The binder covered a helical surface of its target, a STAS/SEC14 domain-containing protein, where exposed methionine, isoleucine, leucine and phenylalanine side chains lay among arginines and neutral polar residues.

Target sequence: MTVTLTPTSLPYVYRMNWDANPDENDVRLAFIQIEERLNNSQKPVDIIVDITSNPRFPMRTTINGAARVNQHSMMGDWVVIGGNRAAQLIARSMNLFGKNNIYWYQTETEAFNHFEQNRKADGIR

Starting design, a 76-residue minibinder: MSEEKKKEKKKIIKEYRELLKEAIKEKDEEQEALFSLFIAVLTGNKKAAKKYKKKAKKKYDAKAVDYLYNAFKAIN

The predicted pose of the binder on its target:
Amino acid sequence: MTVTLTPTSLPYVYRMNWDANPDENDVRLAFIQIEERLNNSQKPVDIIVDITSNPRFPMRTTINGAARVNQHSMMGDWVVIGGNRAAQLIARSMNLFGKNNIYWYQTETEAFNHFEQNRKADGIR
Amino acid sequence: MSEEKKKEKKKIIKEYRELLKEAIKEKDEEQEALFSLFIAVLTGNKKAAKKYKKKAKKKYDAKAVDYLYNAFKAIN
């Protein structure tokens, strides 16, 4: 499959891996799997989005899927690794209206540092 | 709106215009419809935003377009 959703070692954190040429049906199925996790969760679910392959997004399916799942009350953070000019711009636009839930990093180490910082803050209440 | 947010918004609009120009050149109708809508909403052009919202709904799910329209409208 050209887009996959896999668990990580962190609870409620899943990894969405993208190939360079994603198949439209695989994209649709991956967002359905994310939605299933959200529907069955009592805590926010975070998604690591690995686009280090610099994928050519099937725009219709990607926008439809992302917009649907990002409206879910259990959708936590999107932690993106890699680059895509249009995706970065949309993420920056979405963050401007006060909910900053999309984080962009160049390396996996930086991305996991994000979760280490957030988990310490949540536990120190 | 803070000066930092105003500066970022101006940069975002400029970058969408560059992406739109590329989408038109490549005849990428899906990206053209999306970026035209985003620019119209971000610049407060209500007439253009209404037009491009209808065009975007021909390429994307209506619920996805409404969600993005409302999110970008809130930036203004």
């Amino acid at each position: 499959m050209t887009v996959t959703l896999t668990p990580t070692s962190l609870p409620y954190v899943y990894r969405m891996n993208w190939d360079a040429n994603p198949d439209e049906n695989d994209v649709r199925l991956a967002f359905i799997q994310i939605e299933e996790r959200l529907n069955n969760s009592q805590k926010p679910v975070d998604i690591i989005v690995d686009i280090t392959s610099n994928p050519r997004f099937p725009m219709r399916t990607t926008i439809n899927g992302a917009a649907r799942v990002n409206q879910h009350s259990m959708m936590g953070d999107w932690v993106v690794i890699g680059g895509n000019r249009a995706a970065q711009l949309i993420a920056r636009s979405m963050n401007l209206f006060g909910k900053n839930n999309i984080y962009w990093y160049q390396t996996e180490t930086e991305a996991f540092n994000h979760f280490e910082q957030n988990r310490k803050a949540d536990g120190i209440r | 709106m803070s000066e930092e947010k105003k500066k970022e918004k101006k940069k975002i609009i400029k970058e969408y215009r560059e992406l739109l120009k590329e989408a038109i050149k490549e005849k990428d109708e899906e990206q053209e419809a999306l970026f035209s809508l985003f620019i119209a909403v971000l610049t407060g052009n209500k007439k253009a935003a209404k037009k491009y919202k209808k065009k975007a709904k021909k390429k994307y799910d209506a619920k996805a377009v409404d969600y993005l329209y409302n999110a970008f409208k809130a930036i203004n």

One stretch of this surface, target M59 to Q71, met binder helices 2 and 4 and the loop before helix 4. The other, target R85 to F97, mainly met helices 1 and 4. All structures were computer models, and every effect on binding was predicted from those models, not measured.

## Trial 1: position 68

Changing L to V at position 68 weakened predicted binding. In helix 4, binder L68 had only grazed target I63 and M94. Valine rested against I63 but no longer reached M94, and binder Y16 and E30 lost hydrogen bonds to the target backbone. The shorter, branched side chain may have shifted how the helices sat. Leucine was kept.

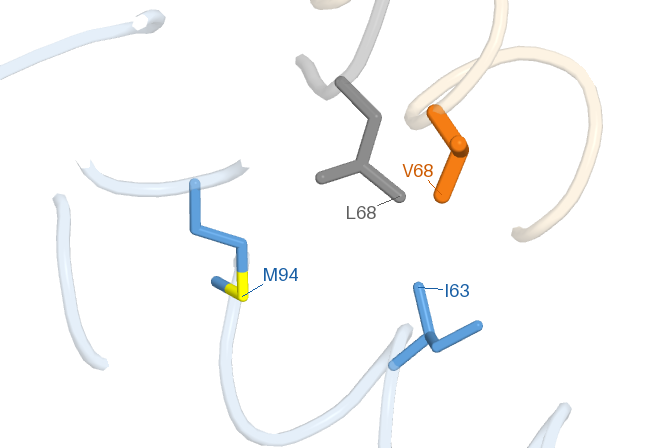
L to V at binder position 68, with the old side chain in gray, the new one in orange, and target I63 and M94 in blue. Here and below, any dashes link polar atoms that lie close in one sampled model; the description keeps to bonds found in a majority of the models.

## Trial 2: position 15

With E to G at position 15, the modelled complex was likely tighter than with the best design so far. In helix 1, glutamate had lain against target L89 and formed a salt bridge with R92. Glycine only brushed target R85 and L89, while binder Y16 gained a hydrogen bond to the backbone of target I90. These contacts did not readily explain why giving up a salt bridge helped. The mutation was carried forward.

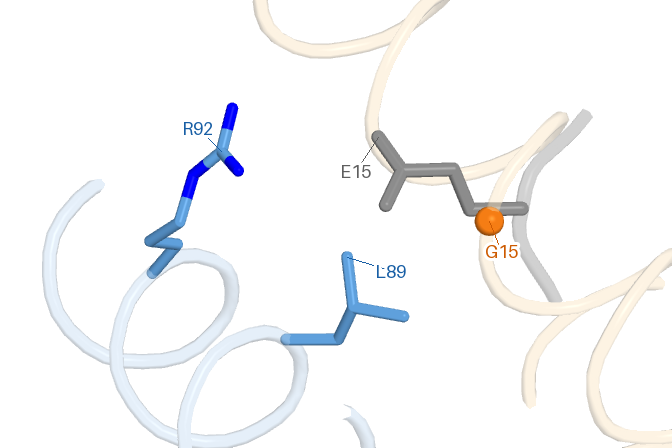
E to G at binder position 15, beside target L89 and R92.

## Trial 3: positions 61 and 71

The variant with D to H at position 61 and A to R at position 71 was predicted to bind far less strongly. In the loop, histidine still touched target N64 but lacked aspartate's hydrogen bonds to it. In helix 4, arginine traded alanine's nonpolar contact with target M94 and F97 for a hydrogen bond to the F97 backbone. Either change could have been responsible, and neither was kept.

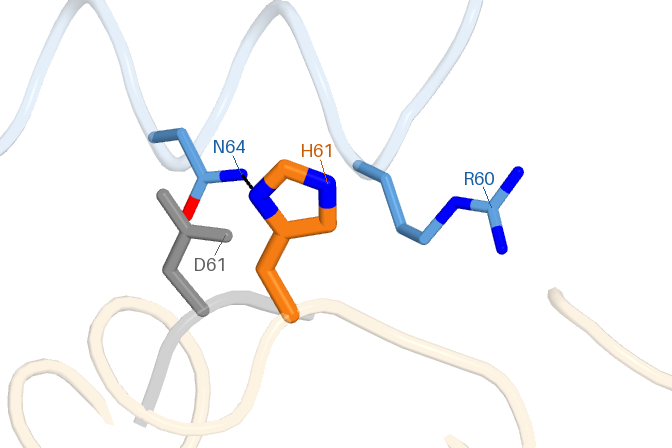
D to H at binder position 61, with target R60 and N64.

## Trial 4: positions 35 and 72

Relative to the best design so far, F to Y at position 35 with F to H at position 72 strengthened the predicted association. In helix 2, position 35 went from resting on target A86 to skimming A86 and M59. In helix 4, histidine retained phenylalanine's contact with target S93 and added a hydrogen bond to it. A polar ring plausibly suited the serine hydroxyl, although neither mutation was tested alone. Both were carried forward.

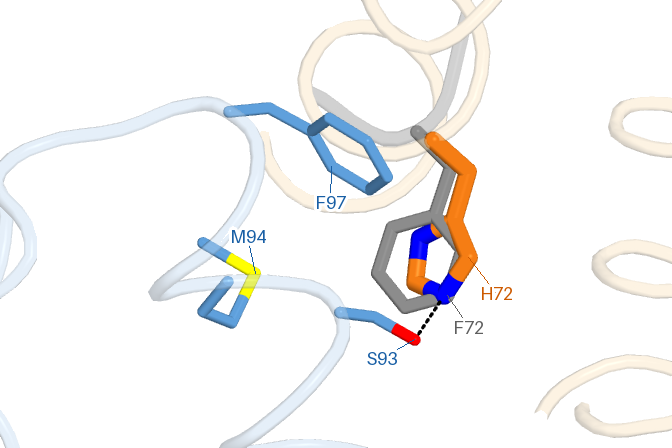
F to H at binder position 72, near target S93, M94 and F97.

## Trial 5: position 60

With Y to F at position 60 in place, the target was predicted to be engaged about as well as by the best design so far. This loop residue still lay against target R60 and I63 and now also met M59. The ring apparently did the work, with little need for the hydroxyl. Tyrosine stayed.

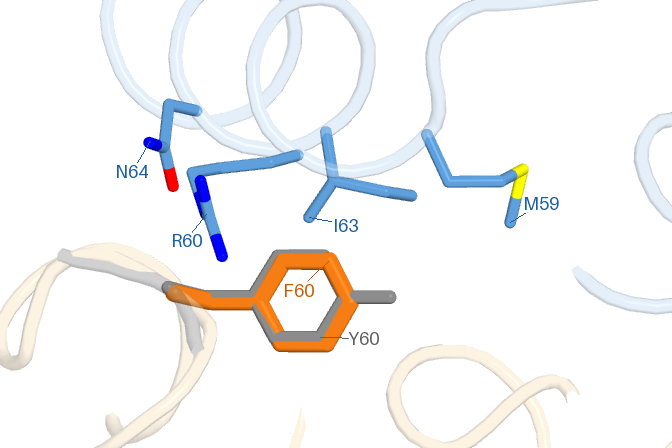
Y to F at binder position 60, with target M59, R60, I63 and N64.

## Trial 6: position 71

What A to W at position 71 did to predicted binding was reduce it sharply. Alanine had sat against target M94, whereas the tryptophan variant could not be placed reliably on the target. Helix 4 probably ran too close to the surface here to accommodate so large a ring. The mutation was dropped.

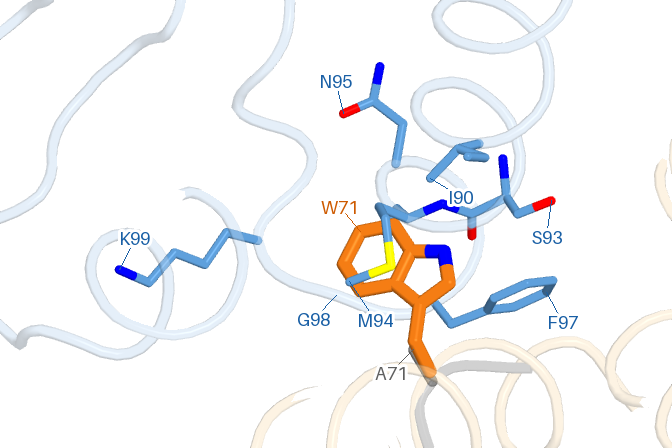
A to W at binder position 71, laid onto the earlier design's pose, with target residues including S93, M94 and F97.

## Trial 7: position 61

The consequence of D to P at position 61 was much weaker predicted binding. Aspartate had hydrogen-bonded to target N64 through both its backbone and its side chain, and the proline variant gave no dependable model of the complex. Proline lacks a backbone NH and a polar side chain and restricts loop shape, any of which could have disrupted that pairing. Aspartate was retained.

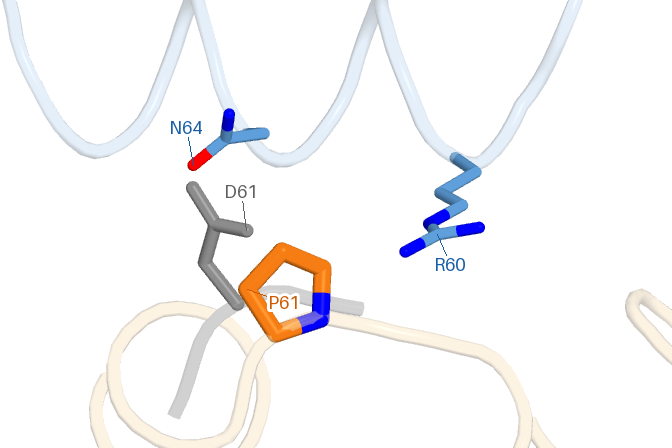
D to P at binder position 61, beside target R60 and N64.

## Trial 8: position 22

The modelled complex bearing E to A at position 22 was likely about as tight as with the best design so far. Alanine gave up a salt bridge from helix 1 to target R85 and made no consistent target contact. Binder E18, a turn away, paired with R85 instead, which may have offset the loss. E22 remained.

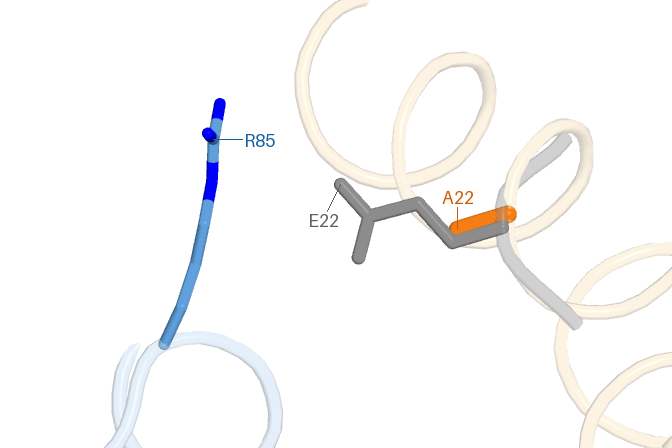
E to A at binder position 22, with target R85.

## Trial 9: position 8

The variant with E to K at position 8 was expected to bind much less strongly. Lysine preserved this helix 1 position's contact with target L96 but lost the salt bridge to R92, and binder Y16 came away from target I90. Placing a positive charge beside the arginine probably turned attraction into repulsion. Glutamate was kept.

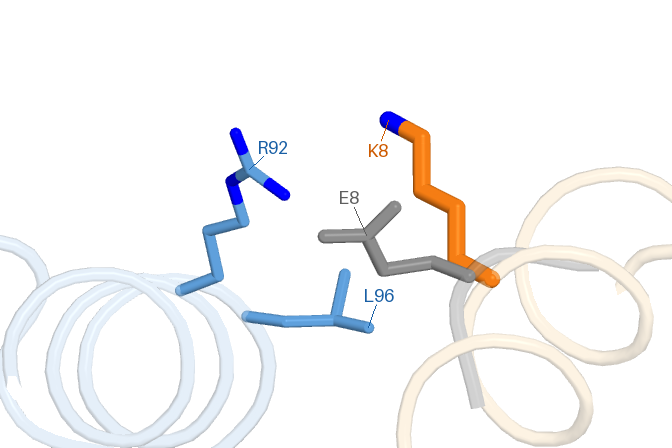
E to K at binder position 8, near target R92 and L96.

## Trial 10: positions 59 and 67

Compared with the best design so far, K to L at position 59 with Y to R at position 67 greatly weakened the computed association. In helix 3, position 59 went from grazing target R60 to making a backbone hydrogen bond with it. In helix 4, tyrosine had spread across target A67, N70, Q71 and M94 and hydrogen-bonded to N70. Arginine retained only M94 and bonded to target N100 and N101 instead, while binder D61 and H72 lost their side-chain hydrogen bonds. Losing the ring was a plausible but unisolated cause. Both mutations were discarded.

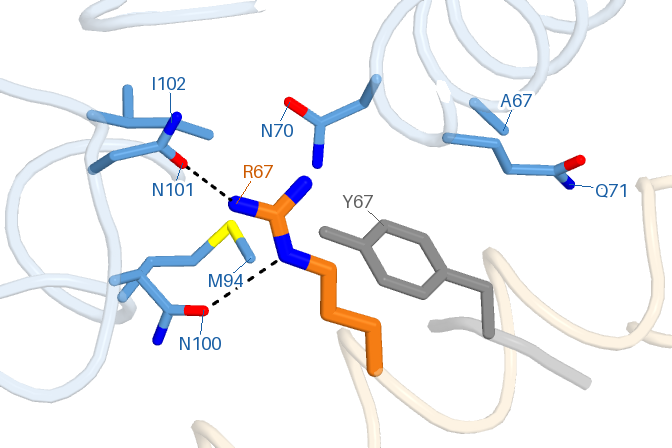
Y to R at binder position 67, with target residues including A67, N70, Q71, M94, N100 and N101.

## Trial 11: position 68

With L to G at position 68, predicted engagement was far poorer than for the best design so far. Leucine had touched target I63 and M94 only lightly, yet without it no reliable binding arrangement emerged. Together with the milder loss for valine, this suggested that its bulk supported helix 4 within the binder. Leucine stayed.

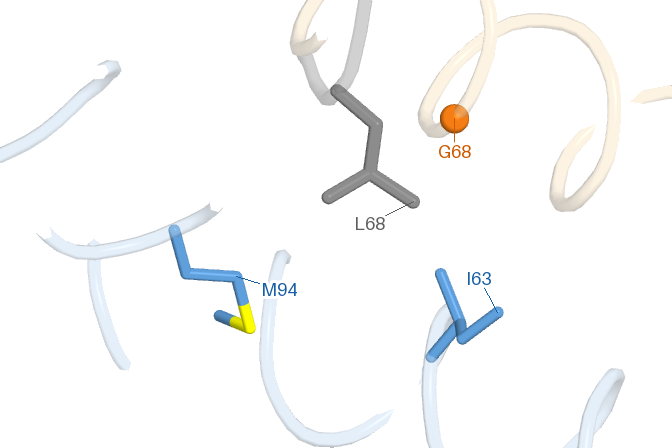
L to G at binder position 68, beside target I63 and M94.

## Trial 12: positions 31 and 60

The effect of Q to E at position 31 with Y to Q at position 60 was a steep fall in predicted binding. Binder Q31, in helix 2, had rested on target M59, and binder Y60 on target R60 and I63. Neither replacement held a lasting contact, and binder L34 also lost target I63. The more polar pair seemed ill suited to this largely nonpolar patch, though their effects could not be separated. Neither was adopted.

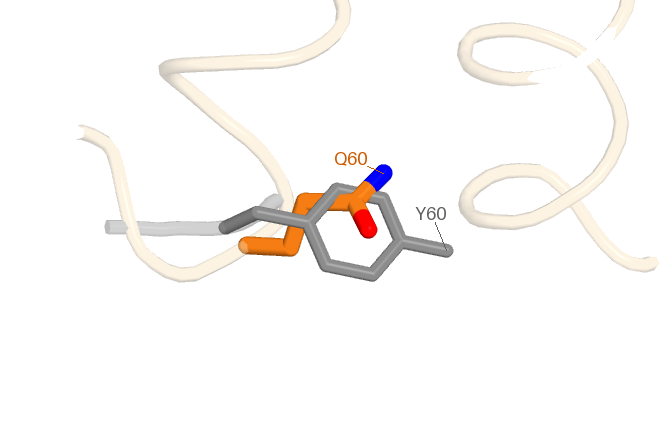
Y to Q at binder position 60, with the old binder laid onto the new pose and no target residue close enough to draw.

## Trial 13: position 31

Changing Q to I at position 31 greatly weakened predicted binding. Glutamine had leaned on target M59, and the isoleucine variant's placement was too uncertain to interpret. A hydrophobic side chain would ordinarily suit methionine, so the contacts left this result unexplained. Glutamine was retained.

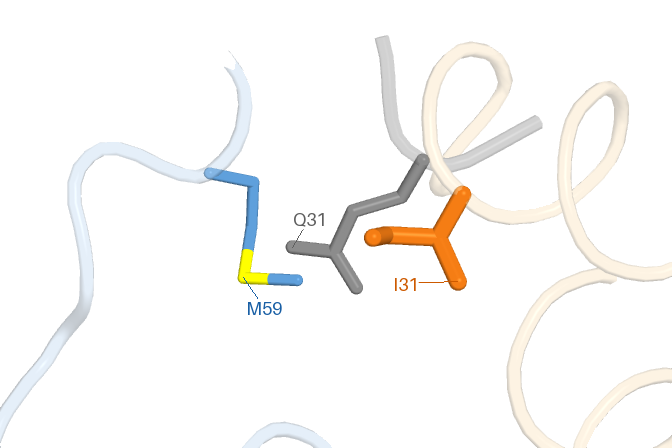
Q to I at binder position 31, with target M59.

## Trial 14: position 72

The modelled complex with H to V at position 72 was likely far looser than with the best design so far. Valine touched target F97 but gave up histidine's contact and hydrogen bond with S93. Binder F38 also separated from target I90. Since both phenylalanine and histidine had reached S93, a ring's reach may have mattered alongside hydrogen bonding. Histidine was kept.

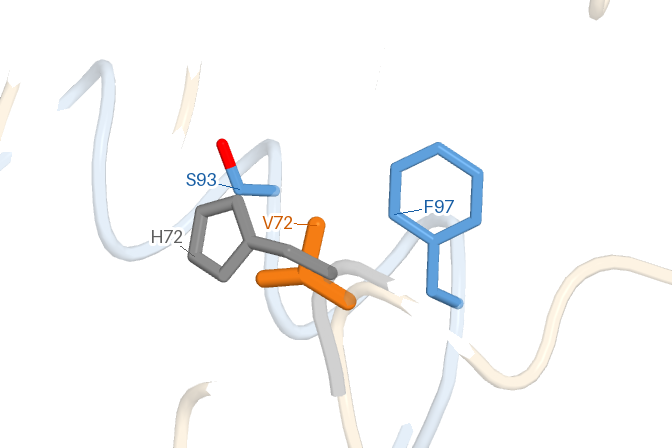
H to V at binder position 72, near target S93 and F97.

## Trial 15: position 71

The variant with A to G at position 71 was predicted to bind more strongly. Alanine had pressed against target M94, whereas glycine just brushed F97. Binder Y67 gained contact with target F97, although binder K5 lost target L96 and binder Y16 and F38 lost target I90. Removing the methyl group may have let helix 4 settle closer, consistent with the poor showing of larger residues here. The mutation was carried forward.

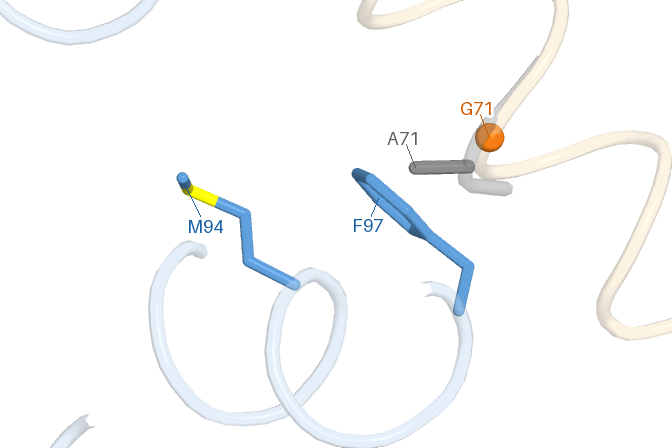
A to G at binder position 71, beside target M94 and F97.

## Trial 16: positions 12 and 71

Relative to the best design so far, I to Y at position 12 with G to A at position 71 severely weakened the predicted association. In helix 1, tyrosine kept isoleucine's contacts with target L89 and R92, added S93 and L96, and hydrogen-bonded to the backbone of R92 and S93. Alanine lay against target S93 and F97. However, binder Y16 lost its hydrogen bond to target S93, and binder E8 and L19 lost target L96 and L89, respectively. Tyrosine may have displaced its neighbours, but alanine also undid an earlier gain, so the loss could not be assigned to tyrosine alone. Neither was kept.

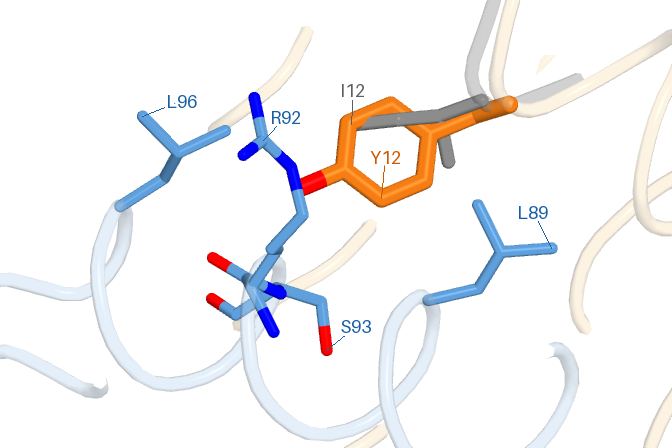
I to Y at binder position 12, with target L89, R92, S93 and L96.

## The final design and what the target favored

The best design overall came from trial 15 and was predicted to bind far better than the start. It carried E to G at position 15, F to Y at position 35, A to G at position 71 and F to H at position 72.

Final sequence: MSEEKKKEKKKIIKGYRELLKEAIKEKDEEQEALYSLFIAVLTGNKKAAKKYKKKAKKKYDAKAVDYLYNGHKAIN

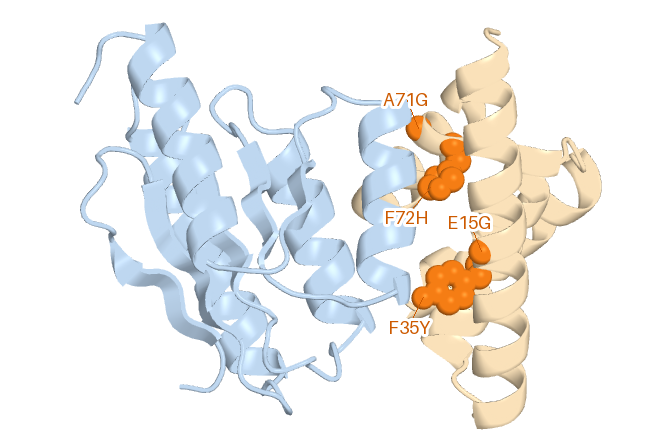
The whole final complex, with the target in pale blue, the binder in pale orange and the side chains that differ from the start as orange spheres.

Along binder helix 1, the predictions favored an acid at position 8, facing target R92. Other salt bridges were more dispensable: position 22 tolerated alanine, and position 15 did better as glycine. Binder I12, Y16 and L19 covered target L89 with nonpolar surface, and Y16 offered a hydrogen bond to target S93.

Around target M59 to N64, they favored glutamine at binder position 31, an aromatic ring at 60 and a hydrogen-bonding aspartate at 61. In helix 4, the preferred combination was tyrosine at 67, leucine at 68, the smallest possible residue at 71 and histidine at 72, paired with target S93.

The predictions argued against a positive charge at binder position 8, isoleucine at 31, proline at 61, smaller side chains at 68, bulk at 71 and valine at 72. Added contacts at one position were no assurance of tighter predicted binding, so each mutation had to be judged across the whole interface.